Target, dihydroneopterin aldolase from Actinomycetes: MTDSISLRSLKVRGNHGWFDFERVEGQEFVIDAVLEMDLALAAATDDLADTFSYIDLGEKLQEIVAGEPVKLIETLAERLVAACLSDQRVSAATITVHKPQAQLPFQFEDVAVTIRREQQPQQSA

Starting binder, a nanobody numbered sequentially along its chain: QVQLVESGGGLVQPGGSLRLSCAASGFTFDYIVMGWYRQAPGKQRELVARFASDGSTKYADSVKGRFTISGDNAKNTVYLQMNSLKPEDTAVYYCNALLFKIGRRLEMYEYWGQGTQVTVSS

The predicted pose of the binder on its target:
């Protein structure tokens, strides 16, 4: 059984995309983040210092999506998941990047990429 | 070769009207999205309006109610009717086309026009 913290449907304007018009125009991206971690200590102590700050996470993810453009949402998802894993308390993170305003030659509600990555053991070099 | 031919720019007084056109030739594609972007001196290029083969449209908030984009699918042409023009509409207007060919692989192409000057001045 794995505890998690979720930040769902974070809406951020960014300029990611394959086409030049996407860098010019920008569009709203929607981010889902699920961070697997042990929540037992925070639940026992009832102390904000003992849990992951989803406020800080939300701000960090917003900065990445609003920042340097990339061409592929897979690349954006990798950057976002890496940000989630920067805290060693996170054992795994799942990022979904939604691009509902993508210009495609068919009718659709959404297009998204989901990436899950596990925490790497810290090794001093 | 894909060619985008823009026309209809010029000098007009505030409150006047202009009609821009952009024709795409030299190709057959299964789906197209064509639109207008503008760039004023010292500013970044911005969306004005887009039109897709399925009839959908998008407008910048700054032109909503004053500008109308329309298409003629038989001629692969989009038009931008610009009414109630203001000095702040002065810019180079660029046509953009997204061209999709659907087959064993989806082929996607993007082209820009050379731009046409619109000047709104008393």

The site on the target comprised helical residues Asp20, Phe21, Val24 and Glu25, strand residue Arg13, and loop residues Trp18, Phe19, Gly26, Gln103, Leu104 and Pro105. All structures and binding effects here were predicted by computation, and none was measured. Each variant was made from, and compared with, the best design so far, called the parent sequence. Substitutions were always in the binder.

E110L replaced a CDR3 glutamate that lay against target Phe19 and Asp20 and hydrogen-bonded to the backbone of Asp20 and Phe21, despite Asp20's like charge. With E110L installed, the binder was predicted to be far inferior. It could not be placed reliably on the target. Leucine cannot accept hydrogen bonds, so those backbone bonds probably mattered more than the charge repulsion.

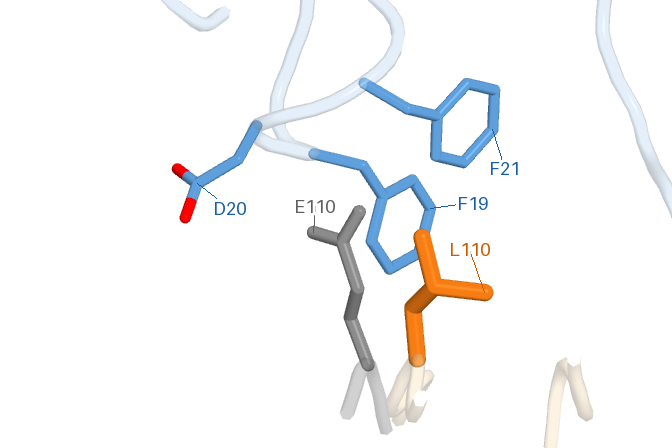
E110L beside target Phe19, Asp20 and Phe21, with the old side chain gray, the new one orange and target residues blue. The close-ups each come from a single predicted structure, whose polar contacts are dashed; the discussion ignores those that don't recur across predictions.

L98W+F100T+E110R changed Glu110 along with Leu98, which touched target Phe19, Phe21 and Gln103, and Phe100, which touched Phe19 and Pro105. This variant likely ranked far below the parent sequence as a binder. No dependable pose emerged. Losing Glu110 may have been enough, leaving the other substitutions unjudged.

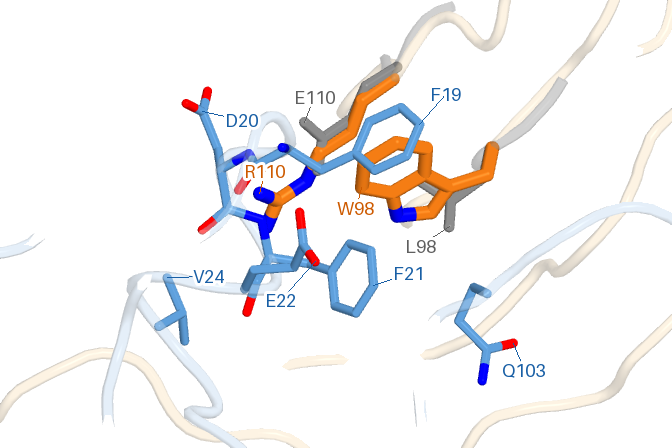
E110R and L98W overlaid on the parent pose, with target Phe19, Asp20, Phe21, Val24 and Gln103.

Y31W+D54H+E110Y combined another Glu110 replacement with changes to Tyr31, which rested on target Pro105, and Asp54, which hydrogen-bonded to target Gln107. Binding was expected to be far weaker than the parent's. The pose was again uncertain, and the missing carboxylate at 110 was again a plausible cause.

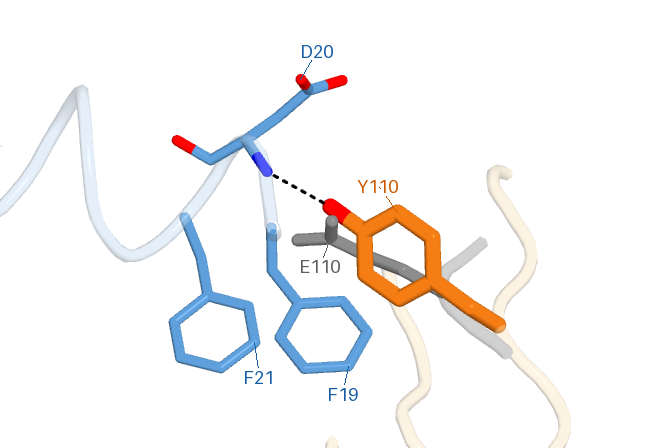
E110Y with target Phe19, Asp20 and Phe21.

S53V altered a CDR2 serine that had no lasting contact with the target. The change seemed to help predicted binding, and the variant became the parent sequence. Val53 lay against target Gln103 and Leu104 and made a backbone hydrogen bond to Gln103, while binder Arg50 let go of Gln103 and Asp54 of Gln107. A branched nonpolar side chain apparently seated CDR2 better against this loop.

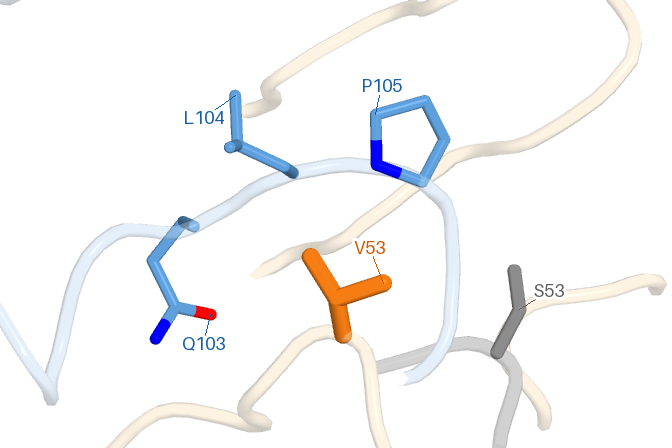
S53V near target Gln103, Leu104 and Pro105, with the old binder overlaid on the new pose.

Y109L replaced a CDR3 tyrosine that only grazed target Phe19. It produced essentially unaltered binding in the model and was not kept. Leucine was just as peripheral, which probably explained the result, although binder Trp112 gained a hydrogen bond to target Asp20.

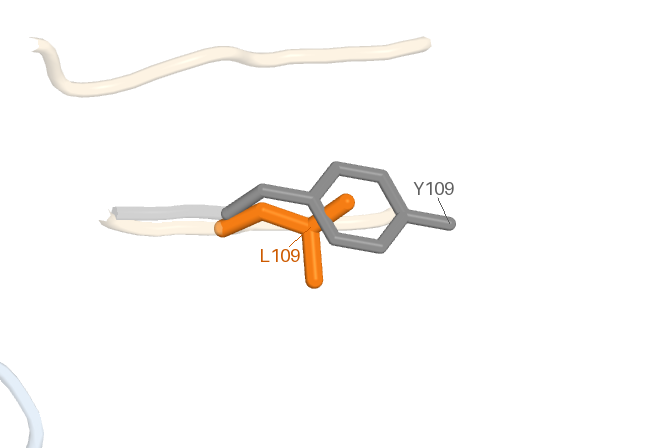
Y109L, with no target residue close enough to be drawn.

A52S+L98A+F100Y changed Ala52, at the edge of target Gln103, Leu98, against Phe19 and Phe21, and Phe100, against Phe19 and Pro105. With these installed, the binder was predicted to be superior, and all three were carried forward. Ser52 hydrogen-bonded to Gln103, the smaller Ala98 still touched both phenylalanines, and Tyr100 kept Pro105. Binder Val33 gained contact with target Phe21, Tyr37 with Glu25 and Trp112 a hydrogen bond to Asp20, while Val53 loosened from Leu104 and Leu106 from Pro105. Less bulk at 98 may have let the surfaces settle together, but no single substitution could be credited.

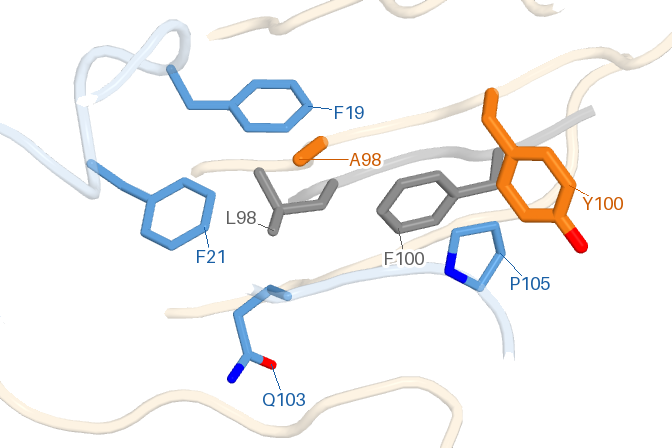
L98A and F100Y with target Phe19, Phe21, Gln103 and Pro105.

V33D replaced the CDR1 valine now touching target Phe21 and Gln103. The variant likely ranked below the parent sequence as a binder and was dropped. Asp33 merely brushed Gln103. Binder Arg50, Asn96 and Trp112 picked up contact with Phe21, but Arg50 lost its salt bridge to target Glu25. A negative charge was probably unwelcome beside the aromatic ring and may have drawn Arg50 from its partner.

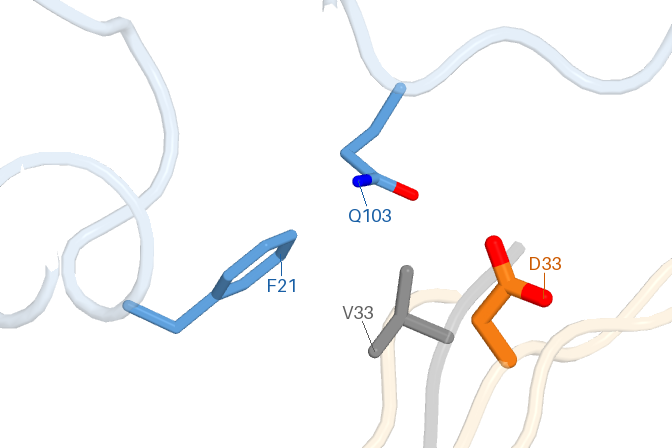
V33D with target Phe21 and Gln103.

R50H+Y100N+Y109R changed Arg50, salt-bridged to target Glu25, Tyr100, resting on Pro105, and Tyr109, at the fringe of Trp18 and Phe19. Binding was expected to be much weaker than the parent's. No trustworthy complex was obtained. Histidine is shorter than arginine and mostly uncharged, and asparagine has no ring, so two useful interactions may have gone at once.

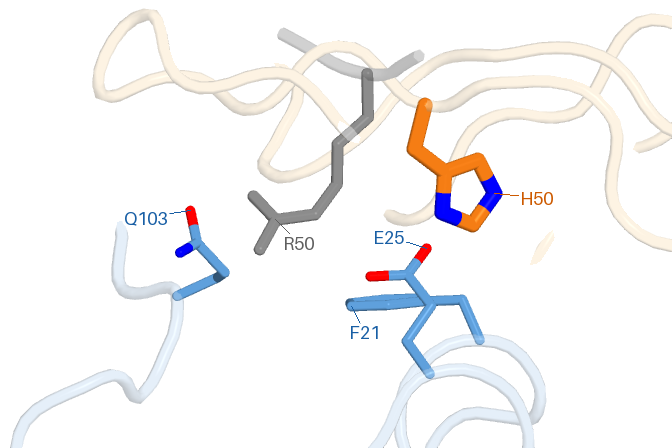
R50H with target Phe21, Glu25 and Gln103.

I32Y+V53S+Y100F altered Ile32, which touched target Phe19, Gln103 and Leu104, Val53, now only skimming Leu104 and Pro105, and Tyr100 on Pro105. The combination seemed to do little to predicted binding, and the parent stayed. Tyr32 and Ser53 made no steady contacts, and binder Val33 left target Phe21. However, Phe100 touched both Phe19 and Pro105, binder Tyr31 reached Leu104 and Ile102 reached Pro105, perhaps offsetting the losses.

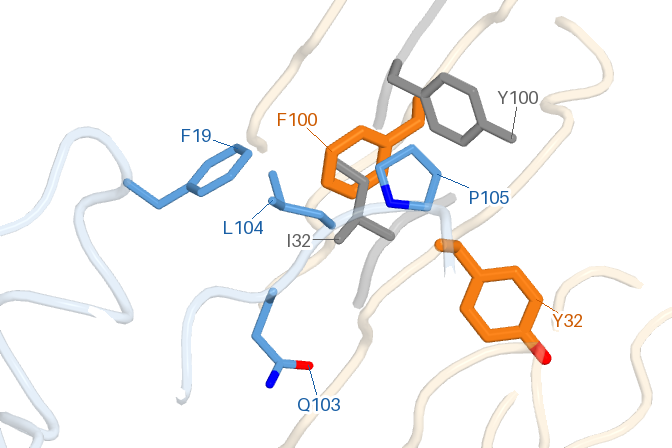
Y100F and I32Y with target Phe19, Gln103, Leu104 and Pro105.

V33S again replaced the valine against target Phe21 and Gln103. The modelled result was about the same binding, so it was not adopted. Ser33 fell out of contact, and binder Arg50 moved against Phe21 without losing Glu25. This suggested that aspartate's penalty had come from its charge more than from the loss of valine.

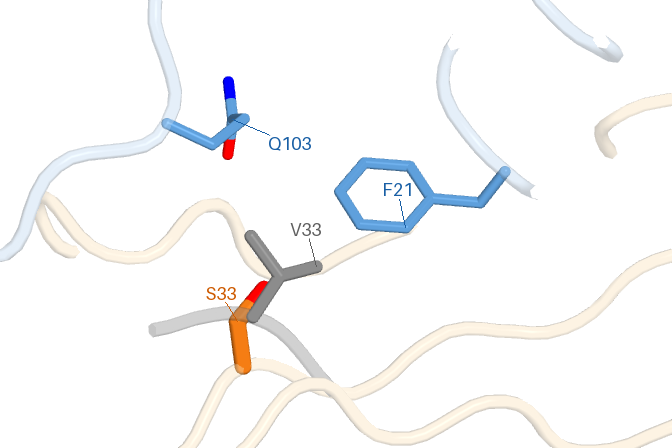
V33S with target Phe21 and Gln103.

R50N+Y100W+E110V changed the residues that paired with target Glu25, covered Pro105 and bonded to the Asp20 and Phe21 backbone, respectively. With these installed, the binder was predicted to be greatly inferior. Its position on the target was unresolved. Neither asparagine nor valine could reproduce the charged group it replaced, and those probable losses obscured any effect of tryptophan.

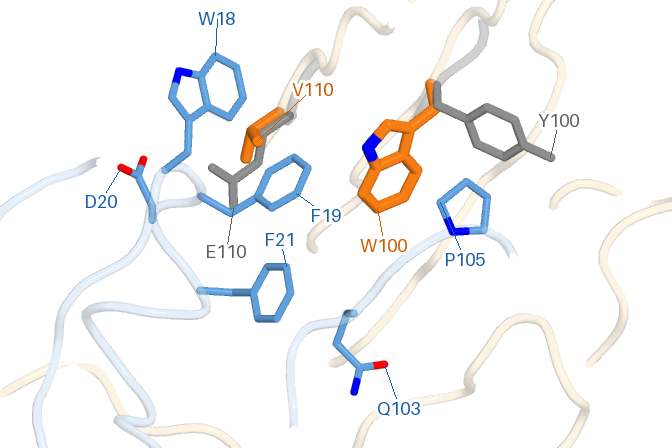
E110V and Y100W overlaid on the parent pose, with target Trp18, Phe19, Asp20, Phe21, Gln103 and Pro105.

I32T+V53S+M108Q changed Ile32, against target Phe19, Gln103 and Leu104, the marginal Val53, and Met108, against Trp18 and Phe19. The variant likely ranked alongside the parent sequence as a binder and was set aside. Gln108, similar in length to methionine, kept both aromatic contacts. Thr32 and Ser53 held no steady contact, but binder Tyr31 met target Leu104 and bonded to its backbone, and Arg50 met Phe21, possibly compensating.

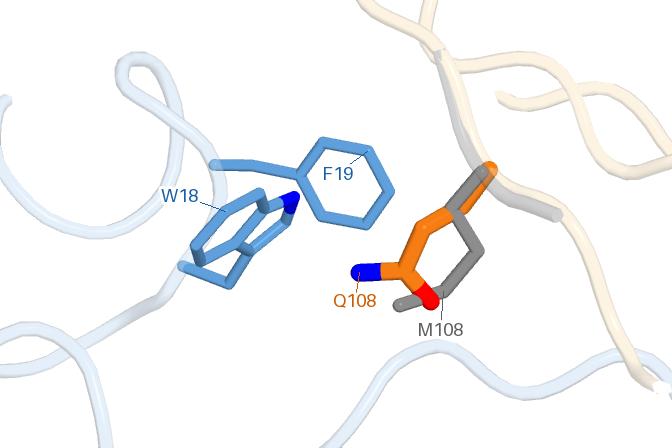
M108Q with target Trp18 and Phe19.

A98L+Y109I+E110F altered Ala98, against target Phe19 and Phe21, the peripheral Tyr109, and the backbone-bonding Glu110. Binding was expected to fall far short of the parent's. The model gave no reliable arrangement. Leucine had been accommodated earlier at both 98 and 109, so the loss of Glu110 was the likeliest cause.

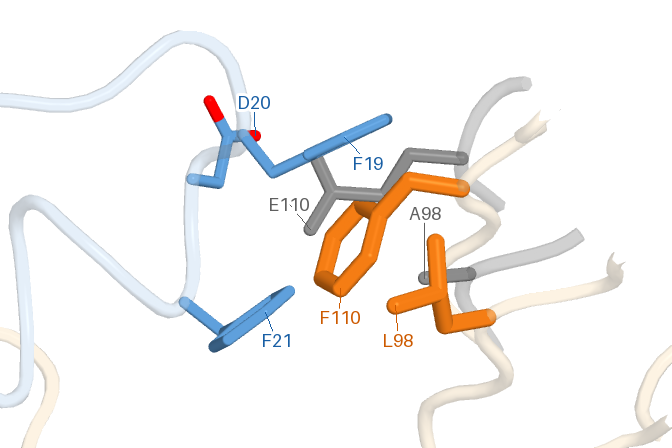
E110F and A98L with target Phe19, Asp20 and Phe21.

I32N+V33I+V53I changed Ile32, touching target Phe19, Gln103 and Leu104, Val33, touching Phe21 and Gln103, and Val53, skimming Leu104 and Pro105. The set seemed to improve predicted binding and became the parent sequence. Asn32 had no steady contact, Ile33 kept valine's partners, and Ile53 lay along Gln103, Leu104 and Pro105 with a backbone hydrogen bond to Gln103. Isoleucine's extra reach at 53 was a plausible contributor, though it was not tested alone.

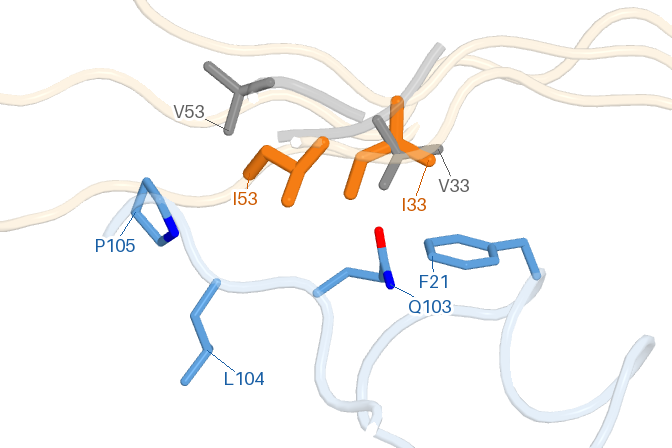
V53I and V33I with target Phe21, Gln103, Leu104 and Pro105.

Y100F removed the hydroxyl from a tyrosine that now touched target Phe19 and Pro105 and hydrogen-bonded to the Gln103 backbone. It produced practically unchanged binding in the model, and tyrosine was retained. Phe100 kept both ring contacts without the hydrogen bond, implying that the hydroxyl added little.

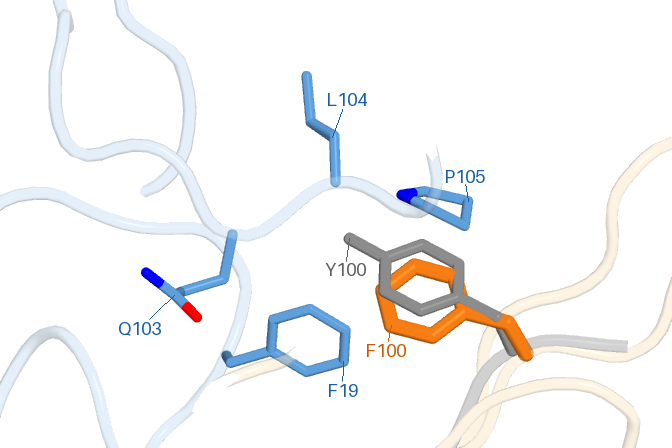
Y100F with target Phe19, Gln103, Leu104 and Pro105.

Y100R replaced the same tyrosine, between target Phe19 and Pro105, with a flexible, charged side chain. With Y100R installed, the binder was predicted to be inferior, and it was not kept. Arg100 made no lasting target contact, suggesting that this nonpolar spot suited an aromatic ring better.

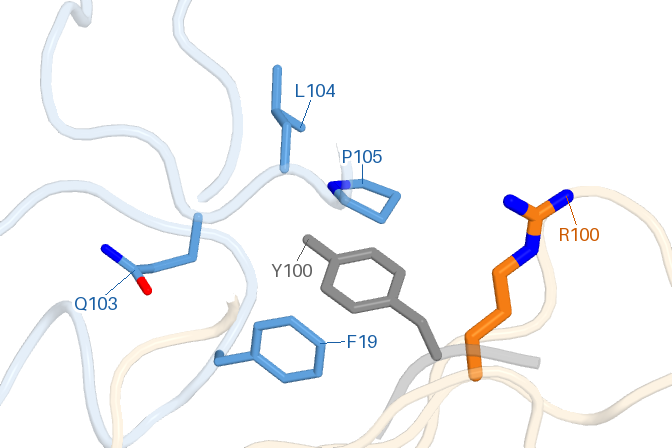
Y100R with target Phe19, Gln103, Leu104 and Pro105.

The best design overall carried I32N+V33I+A52S+S53I+L98A+F100Y. It was predicted to bind far better than the starting nanobody, with a confidently modelled interface.

Its sequence: QVQLVESGGGLVQPGGSLRLSCAASGFTFDYNIMGWYRQAPGKQRELVARFSIDGSTKYADSVKGRFTISGDNAKNTVYLQMNSLKPEDTAVYYCNAALYKIGRRLEMYEYWGQGTQVTVSS

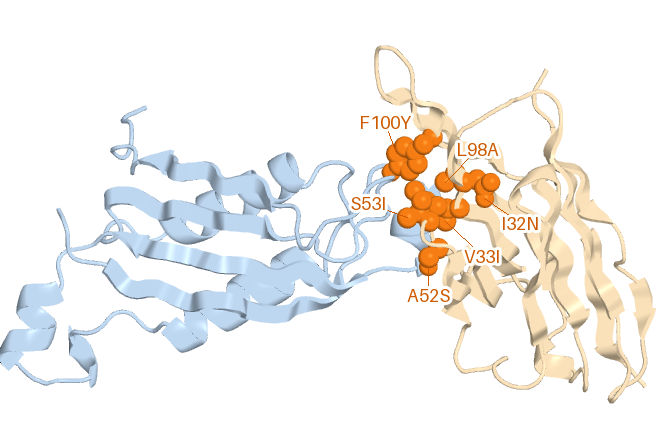
The whole final complex, target pale blue and binder pale orange, with side chains that differ from the start as orange spheres.

For this target, the predictions favored two charged anchors around a largely nonpolar center. Binder Glu110 bonded to the backbone of target Asp20 and Phe21, and every variant lacking it fared far worse. Binder Arg50, joined by Lys58 and Tyr37, held target Glu25, although Arg50 was only replaced alongside other residues and Lys58 and Tyr37 never were.

Between the anchors, the predictions favored phenylalanine or tyrosine at binder position 100, against target Phe19 and Pro105, and an uncharged residue at 33, by target Phe21. A branched nonpolar residue at 53 suited the target's Gln103 to Pro105 loop, though serine was tolerated in combinations while valine's contact was marginal. Alanine sufficed at binder position 98, and 32, 108 and 109 appeared permissive. The changes to avoid were replacing Glu110, disturbing the salt bridge to target Glu25, and introducing aspartate at 33 or arginine at 100.